# Side-chain swaps in an antibody Fv against an S100-type protein

The target is an S100/CaBP-9k-type calcium binding subdomain domain-containing protein from Sauria.

Target sequence: MQDCQELTDVERAIEIVINNFHCYAVKGHKECLTPNELKDLVGQRLPHLAKGVEPLDEKIECLGDNEEAKLQFGEYWDIMGDAAKGCRMPKGKK

Starting Fv, numbered sequentially along each chain: VH: QITLKESGPTLVKPTQTLTLTCTVSGFSLTNSSVNWIRQPPGKALEWLGVIYLLGSTVYNAAFMSRLTITKDNSKNQVVLTMNNMDPVDTATYYCARNNKGKKPRSFEYWGQGTLVTVSS VL: DIQMTQSPSSLSASVGDRVTITCKASQDIDDNLAWYQQKPGKAPKLLIYDASSRATGVPDRFSGSGYGTDFTFTISSLQPEDIATYFCQQTEDYPLTFGQGTKLEIK

Backbone model:
């Protein structure tokens, strides 16, 4: 039976994304983010990718101010995907 | 408690630039998008564009070349700028805010509107 | 752009009548449709969102239905204060677009 536990670069990147969720999910339910915890995560950890990304901006608006609302990990993952859409722009020559 | 109010000139000459200010109260521009919509006399509403809480904008392509929406969160103000006005741009101009929650593209809160007439 | 076509353009009915207005989208918009009431000289008032959900404070006599491209707005028993123009709006895609309106008058 082979013992292989090495993570690829992509798997390590995913682990970092997971760890950031858990770093911010501290109030109330540790397996969920409140809307304010998500806004803090996005503002502190994604300040460049999140800025000016229309789908992300709209999704954050839909969360509202209700601290009783909870985001499951799957919803957080969708938000990371939205932020990633703004990640790559062709480098302009001028 | 939530209010929006449009202000600016009511008469503009052809080719001039229109500047309208939407002043909001009862909510923060850091938490809600604001839309601009106009209505020519006796005609359908026309959506012009939106500015989101983090500052991204989407414009109606029909107006995109001459339309700019900006905001100042600390002043609770959203500003519409439309260049090269023409008599066909005569309309009542509204700013509007969406429903909270899942409905960012339907509008529960509207300003009273301001009629802008474009004529010589 | 998604075109919204309303019918009829105008309508005259008596107090207590059931009134039906239709709205057709040029492409599938699921349930992403809103209905507004606009009285002369006033801003539009949201009545229905998501095709069938009443906005806060909207009387039960106002209702909506539909999915896809064909939508219906109904006033179950017309009241004198319901004199207005009614508009649909699609919320599916930018640019957001509105129907041309139905002017409702009372006989």
């Amino acid at each position: 039976m082979q013992d292989c536990q090495e993570l690829t670069d992509v798997e390590r990147a995913i682990e970092i994304v997971i760890n950031n969720f858990h770093c911010y999910a501290v109030k109330g339910h540790k397996e969920c983010l409140t809307p304010n915890e998500l806004k803090d995560l996005v503002g502190q950890r994604l300040p460049h990718l999140a800025k000016g990304v229309e789908p992300l901006d709209e999704k954050i608006e839909c969360l509202g101010d209700n601290e009783e609302a909870k985001l499951q990990f799957g919803e957080y993952w969708d938000i990371m995907g939205d932020a990633a859409k703004g990640c790559r722009m062709p480098k302009g020559k001028k | 408690q939530i209010t929006l109010k449009e202000s600016g000139p009511t008469l503009v000459k052809p080719t001039q630039t229109l500047t309208l200010t939407c002043t909001v109260s009862g909510f923060s521009l850091t938490n809600s998008s604001v839309n601009w919509i106009r209505q020519p006399p006796g005609k359908a509403l026309e959506w012009l564009g939106v500015i989101y809480l983090l500052g991204s904008t989407v414009y109606n392509a029909a107006f995109m070349s001459r339309l700019t929406i900006t905001k100042d969160n600390s002043k609770n103000q959203v500003v519409l700028t439309m260049n090269n006005m023409d008599p066909v741009d005569t309309a009542t101009y509204y700013c509007a805010r969406n429903n909270k929650g899942k409905k960012p593209r339907s509008f529960e809160y509207w300003g009273q509107g301001t009629l802008v007439t474009v004529s010589s | 752009d998604i075109q919204m076509t309303q019918s009829p353009s105008s309508l005259s009915a008596s107090v207590g009548d059931r009134v039906t207005i239709t709205c057709k989208a040029s492409q599938d918009i699921d349930d992403n449709l809103a209905w507004y009431q606009q009285k002369p000289g006033k801003a539009p008032k949201l009545l229905i969102y998501d095709a069938s959900s009443r906005a806060t404070g909207v009387p039960d006599r106002f209702s909506g239905s539909g999915y896809g491209t064909d939508f219906t707005f109904t006033i179950s028993s017309l009241q004198p204060e319901d004199i207005a123009t009614y508009f649909c709006q699609q919320t599916e895609d930018y640019p957001l677009t509105f129907g041309q309106g139905t002017k409702l008058e009372i006989k």

All structures and binding outcomes here are computed predictions, with no measurements behind them.

## CDR-H2 and the neighbouring loops

Step 1 swaps VH leucine 54 to phenylalanine. The leucine rests on target Asp57 and forms a backbone hydrogen bond with it. Predicted affinity seems about the same, so the starting Fv remains the working design. The ring lies instead against target Val42, Gly43, Ala50 and Ile60, while VH Lys100 loses its salt bridge to target Asp65. New packing may just offset lost polar contacts.

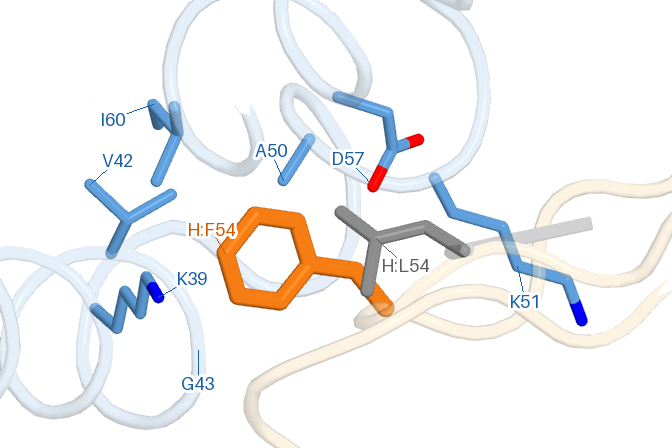
VH leucine 54 to phenylalanine, with the old side chain gray, the new one orange and target residues, including Val42, Ala50 and Ile60, blue. Only one of the repeated predictions is pictured each time, with dashes for its possible hydrogen bonds; the text follows the consensus of the predictions, so the two can differ.

Step 2 changes VH serine 33 to threonine, lysine 102 to valine and arginine 105 to lysine. The original residues respectively hydrogen-bond to target Glu61, graze Cys62 and form a salt bridge with Glu58. The variant is expected to bind less avidly than the working design. It cannot be placed reliably on the target, leaving the cause unresolved.

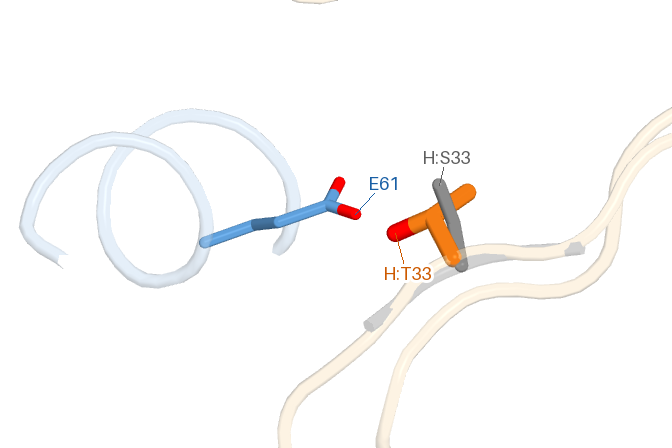
VH serine 33 to threonine beside target Glu61, with the variant overlaid on the earlier pose.

Step 3 changes VH leucine 53 to arginine, serine 56 to arginine and asparagine 98 to tyrosine. The leucine touches target Asp57 and Glu61, the serine touches Gly52 and hydrogen-bonds to Asp57, and the asparagine hydrogen-bonds to Glu61. Relative to the working design, this combination is predicted to bind worse. No dependable structure shows why, but adding positive charge near this acidic surface is apparently not enough.

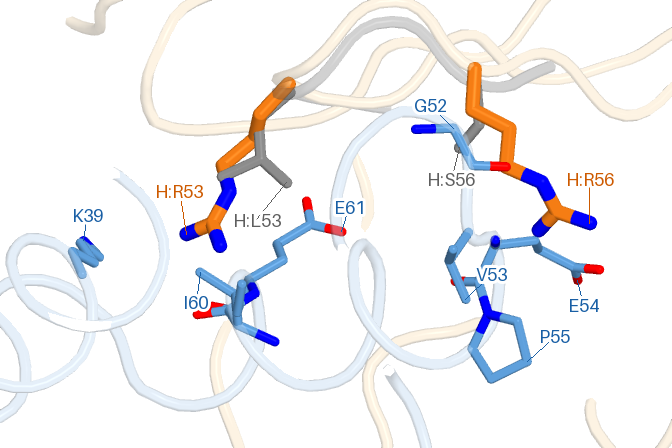
VH leucine 53 to arginine and serine 56 to arginine, overlaid on the earlier pose near target Lys39, Glu54 and Glu61.

Step 4 swaps VH asparagine 31 to histidine in CDR-H1, where the asparagine only brushes target Lys39, Glu61 and Asp65. The swap is predicted to leave the Fv better able to bind, and it enters the working design. His31 lies against target Asn36, Lys39 and Asp40, with a backbone hydrogen bond to Lys39 and a further hydrogen bond to Asp40. This hold on the helix plausibly outweighs the lost salt bridge between VH Lys100 and target Asp65.

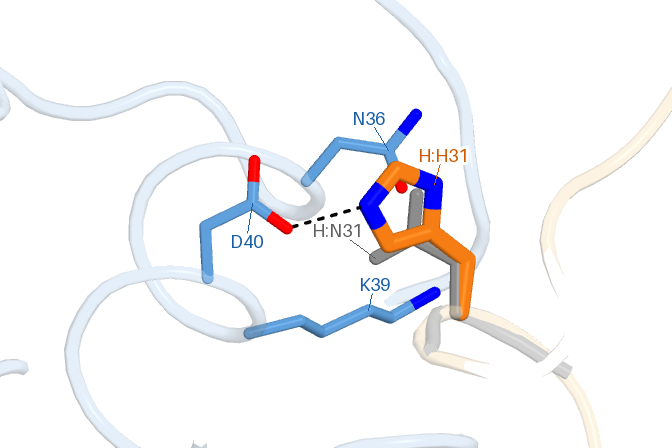
VH asparagine 31 to histidine beside target Asn36, Lys39 and Asp40, with the old binder overlaid on the new pose.

Step 5 returns VH histidine 31 to asparagine and changes leucine 54 to methionine. The histidine holds target Asn36, Lys39 and Asp40, and the leucine now meets target Val42, Leu56 and Asp57. For this variant, computed affinity declines. Met54 adds target Ile60 to the leucine's partners, but Asn31 makes only a hydrogen bond to Lys39, which VH Leu53 stops touching. The looser hold on that helix is a likely cause, although the swaps are not separated here.

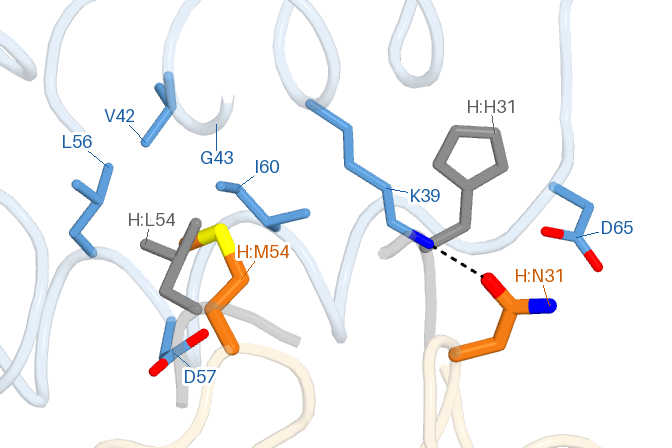
VH leucine 54 to methionine and histidine 31 to asparagine near target Lys39, Val42, Asp57 and Ile60.

## CDR-H2 between nonpolar and acidic surfaces

Step 6 swaps VH tyrosine 52 to phenylalanine, removing the hydroxyl from a ring that leans on target Asp57 and Glu58. Modelled affinity appears essentially unchanged, and the tyrosine stays. Phe52 keeps both partners and adds target Glu54. VL Tyr94 gains a hydrogen bond to target Glu58, while VH Leu54 and Ser56 lose some packing. The hydroxyl seems dispensable here.

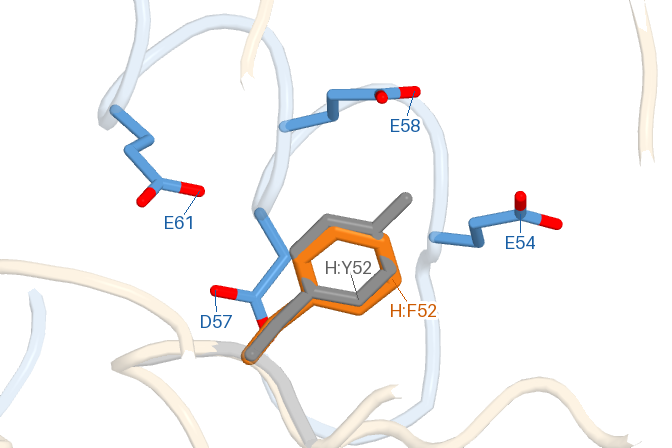
VH tyrosine 52 to phenylalanine beside target Glu54, Asp57 and Glu58.

Step 7 changes VH leucine 54 to phenylalanine and serine 56 to arginine. The leucine contacts target Val42, Leu56 and Asp57, and the serine contacts target Gly52 and Asp57. This binder is expected to bind more avidly, and both swaps are carried forward. Phe54 spreads across target Lys39, Val42, Gly43, Ala50, Asp57 and Ile60, while Arg56 forms salt bridges with target Glu54 and Asp57. Phenylalanine alone makes little difference in step 1, so the gain may come from the arginine, the pairing or the ring's new setting alongside VH His31.

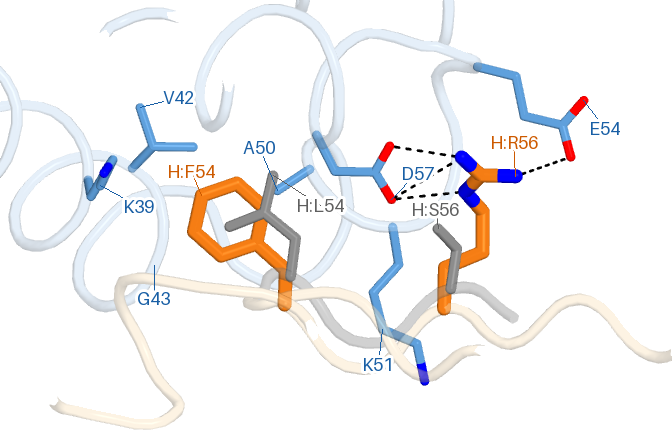
VH leucine 54 to phenylalanine and serine 56 to arginine near target Val42, Ala50, Glu54 and Asp57.

Step 8 swaps VH phenylalanine 54 to lysine, replacing the ring that covers target Val42, Gly43, Ala50 and Ile60. Relative to the working design, the variant is predicted to bind far worse. No reliable binding geometry emerges. A flexible, charged side chain is presumably a poor cover for this largely nonpolar patch, even with acids nearby.

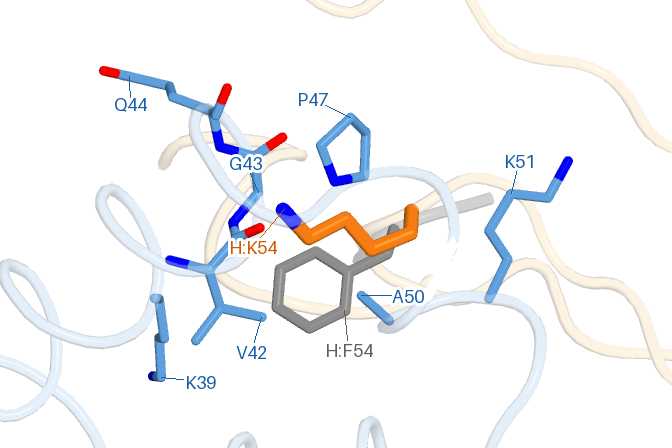
VH phenylalanine 54 to lysine, overlaid on the earlier pose near target Val42, Gly43 and Ala50.

Step 9 swaps VH tyrosine 52 to lysine. The tyrosine sits against target Asp57 and Glu58 and now hydrogen-bonds to the latter. The Fv is predicted to be about as able to bind as before, and the swap is not kept. Lys52 retains the packing and forms a salt bridge with Glu58. However, VH Arg56 lets go of target Glu54 and VH Pro104 leaves Glu58, which may cancel the benefit.

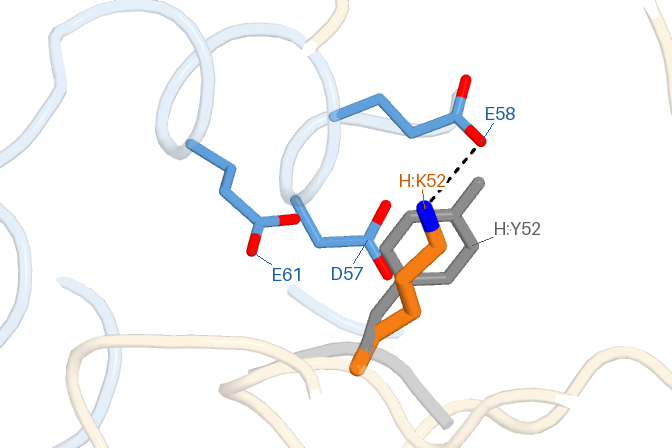
VH tyrosine 52 to lysine beside target Asp57, Glu58 and Glu61.

Step 10 changes VH phenylalanine 54 to valine, glycine 101 to alanine and arginine 105 to lysine. The ring covers the nonpolar patch, the glycine skims target Cys62 and the arginine pairs with Glu58. For this variant, predicted affinity declines sharply. Val54 reaches only target Ala50, Lys51 and Asp57, Ala101 makes no stable contact, and Lys105 preserves the salt bridge. Valine's short reach is the likeliest cause, though VH Leu53 and Pro104 also lose packing and no swap is isolated.

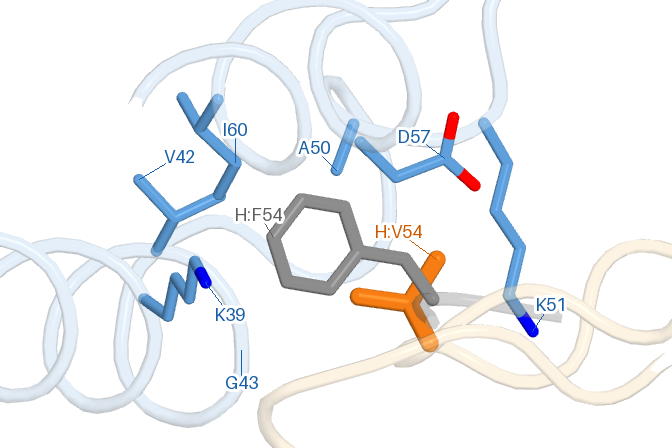
VH phenylalanine 54 to valine near target Val42, Ala50, Lys51 and Ile60.

Step 11 changes VH leucine 53 to asparagine and glycine 55 to glutamine. The leucine lies along target Lys39, Asp57 and Glu61, while the glycine just reaches Lys51. Computed affinity appears far lower than that of the working design. The bound arrangement is uncertain, but either lost leucine packing or lost glycine flexibility could unsettle the loop carrying VH Phe54.

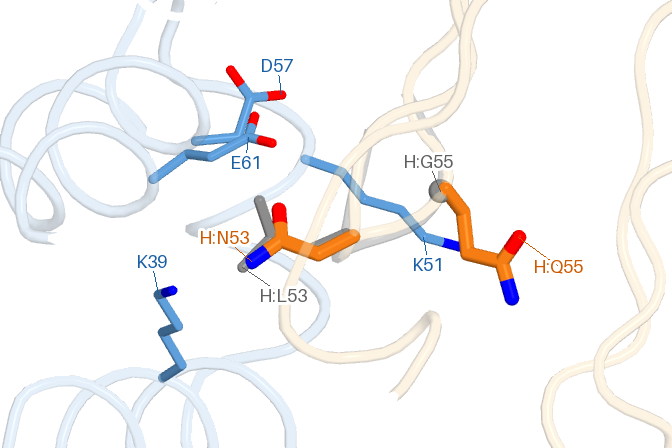
VH leucine 53 to asparagine and glycine 55 to glutamine near target Lys39, Lys51, Asp57 and Glu61.

## The VH loops around target Glu61 and Lys39

Step 12 changes VH serine 33 to lysine and arginine 56 to tyrosine. The serine hydrogen-bonds to target Glu61, and the arginine bridges target Glu54 and Asp57. The variant is expected to bind much less avidly than the working design. Lys33 forms a salt bridge with Glu61, but VH Asn98 loses its hydrogen bond there. Tyr56 touches target Gly52 and hydrogen-bonds to Glu54, without the arginine's charge pairing. Both swaps may contribute, despite a restored bridge from VH Lys100 to target Asp65.

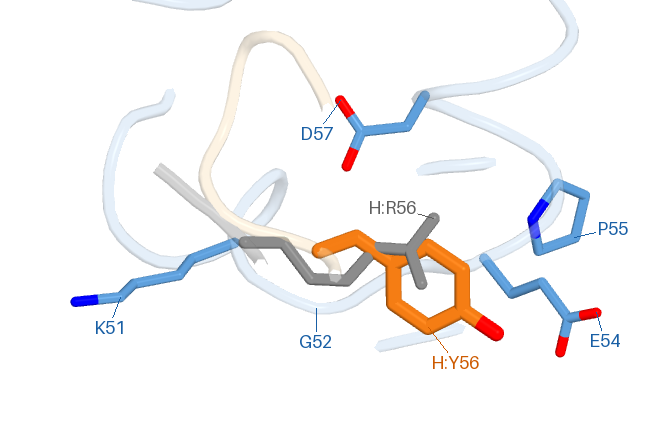
VH arginine 56 to tyrosine beside target Gly52, Glu54 and Asp57.

Step 13 changes VH phenylalanine 54 to leucine and proline 104 to arginine. The ring occupies the nonpolar patch, and the CDR-H3 proline rests on target Glu58, Glu61 and Cys62. Against the working design, modelled binding is far worse with this pair. Leu54 keeps only target Ala50 and Asp57, Arg104 touches only Cys62, and VH Arg56 loses target Glu54. Thinner packing at both sites, with no new salt bridge in return, may explain the drop.

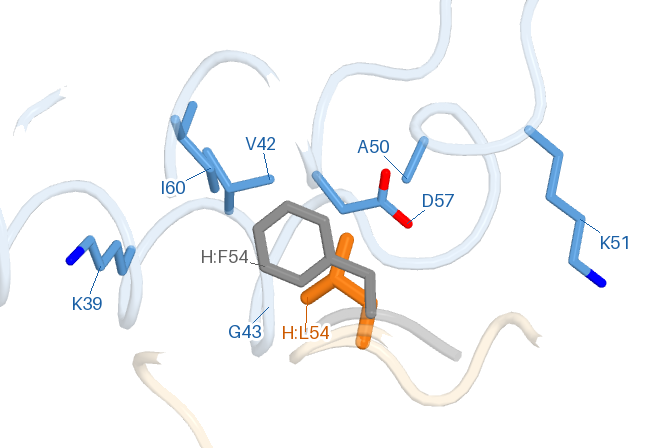
VH phenylalanine 54 to leucine near target Val42, Ala50, Asp57 and Ile60.

Step 14 returns VH histidine 31 to asparagine on its own, at the site contacting target Asn36, Lys39 and Asp40. The swap is expected to leave the Fv much less able to bind. Asn31 exchanges those contacts for a hydrogen bond to target Asp65. Salt bridges from VH Arg56 to target Glu54 and from VH Arg97 to Asp65 also disappear. Together with step 4, this suggests that histidine anchors CDR-H1 and helps position the other loops.

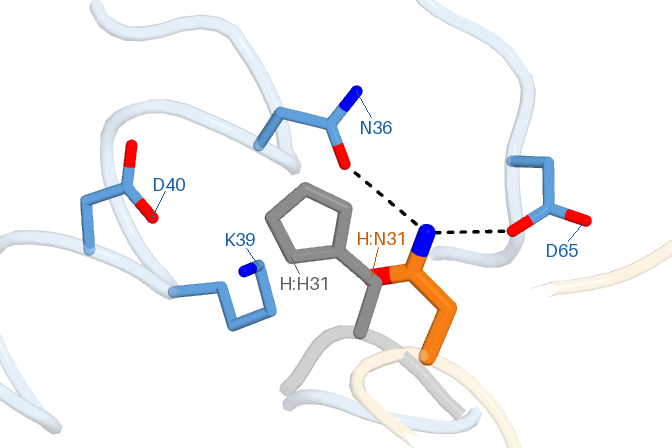
VH histidine 31 to asparagine near target Asn36, Lys39, Asp40 and Asp65.

Step 15 swaps VH serine 33 to lysine alone, replacing a small residue that hydrogen-bonds to target Glu61. For this variant, modelled affinity declines. Lys33 keeps the backbone hydrogen bond and gains a salt bridge, yet VH Asn98 loses Glu61 and VH Arg56 loses target Glu54. The longer side chain may crowd an existing polar network. The steeper fall in step 12 suggests that tyrosine at VH 56 carries an additional cost.

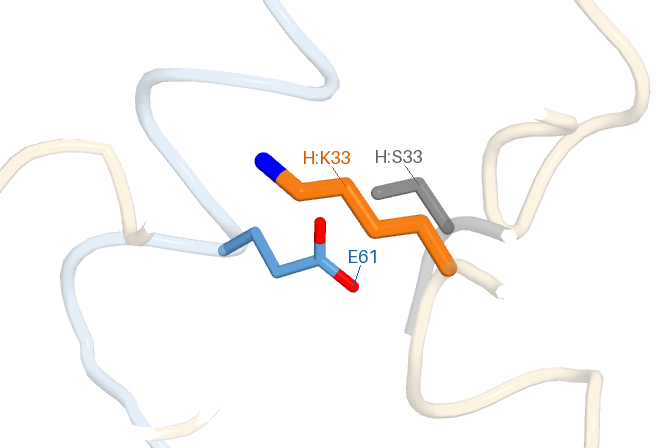
VH serine 33 to lysine beside target Glu61.

Step 16 changes VH serine 32 to threonine, lysine 102 to glycine and proline 104 to leucine. The serine grazes target Glu61 and Asp65, the lysine grazes Cys62, and the proline sits on Glu58, Glu61 and Cys62. Predicted affinity appears higher, and all three swaps join the working design. Leu104 has the proline's partners, Thr32 and Gly102 make only glancing contacts, and VH Leu53 loses Glu61. These contacts do not explain the gain, though a more relaxed CDR-H3 conformation is possible.

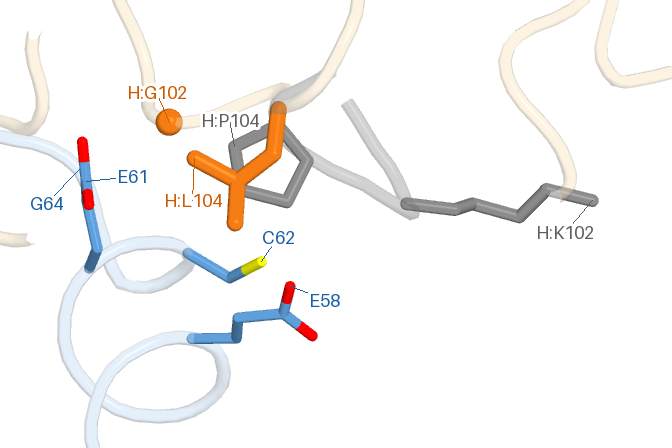
VH proline 104 to leucine and lysine 102 to glycine near target Glu58, Glu61, Cys62 and Gly64.

Step 17 changes VH histidine 31 to arginine and serine 33 to valine. The histidine engages target Asn36, Lys39 and Asp40, and the serine engages Glu61. This binder is expected to bind far less avidly than the working design. No trustworthy complex is obtained. Valine lacks serine's hydrogen-bonding hydroxyl and arginine may be too long for the histidine's site, so either could be responsible.

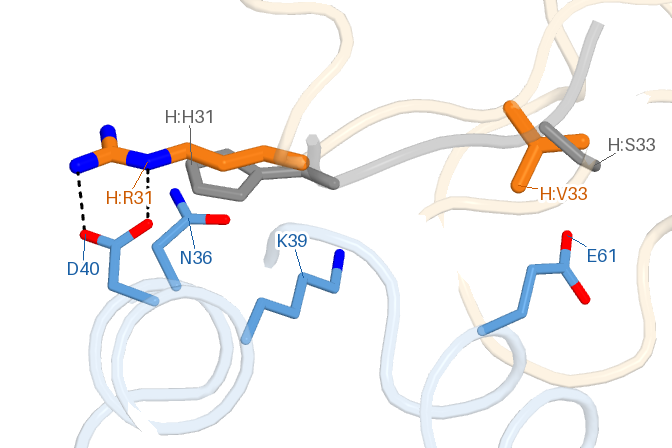
VH histidine 31 to arginine and serine 33 to valine, overlaid on the earlier pose near target Asn36, Lys39, Asp40 and Glu61.

Step 18 changes VH tyrosine 52 to arginine, phenylalanine 54 to glutamine and arginine 56 to tyrosine. The old tyrosine contacts target Asp57 and Glu58, the phenylalanine covers the nonpolar patch, and the old arginine pairs with target Glu54 and Asp57. Computed affinity falls steeply. Arg52 gains a salt bridge to Glu58, but Gln54 retains only Ala50 and Asp57, and Tyr56 merely rests on Glu54. The new charge pair probably cannot repay the lost packing and bridges.

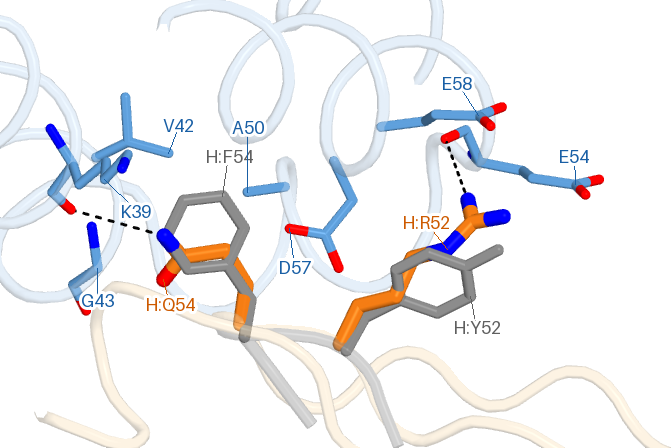
VH phenylalanine 54 to glutamine and tyrosine 52 to arginine near target Val42, Ala50, Asp57 and Glu58.

## The whole interface

The best design is that of step 16, carrying VH His31, Thr32, Phe54, Arg56, Gly102 and Leu104, with VL unchanged. It is predicted to bind far better than the starting Fv, and its interface is modelled with moderate confidence.

Final sequence: VH: QITLKESGPTLVKPTQTLTLTCTVSGFSLTHTSVNWIRQPPGKALEWLGVIYLFGRTVYNAAFMSRLTITKDNSKNQVVLTMNNMDPVDTATYYCARNNKGGKLRSFEYWGQGTLVTVSS VL: DIQMTQSPSSLSASVGDRVTITCKASQDIDDNLAWYQQKPGKAPKLLIYDASSRATGVPDRFSGSGYGTDFTFTISSLQPEDIATYFCQQTEDYPLTFGQGTKLEIK

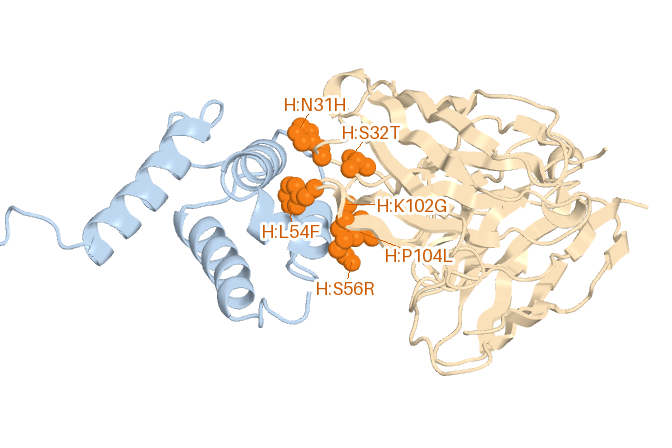
The final complex, with the target pale blue, the binder pale orange and side chains that differ from the start as orange spheres.

The predictions favor histidine at VH 31 against target Asn36, Lys39 and Asp40. They also favor phenylalanine at VH 54 over target Val42, Gly43, Ala50 and Ile60, paired with arginine at VH 56 between target Glu54 and Asp57. Target Glu61 appears best served by the small polar side chains of VH Ser33 and Asn98, while VH Arg97 and Arg105 supply charge partners for target Asp65 and Glu58. VH Leu53 and Leu104 provide packing, although Leu104 is supported only together with Thr32 and Gly102. VH 52 is more tolerant, accepting tyrosine, phenylalanine or lysine.

The predictions disfavor asparagine at VH 31, lysine at VH 33 or 54, and combinations that remove the Phe54 ring, Leu53 or Arg56. Although this surface is acidic, added positive charge seems useful only where it reaches a carboxylate without displacing the surrounding packing and hydrogen bonds.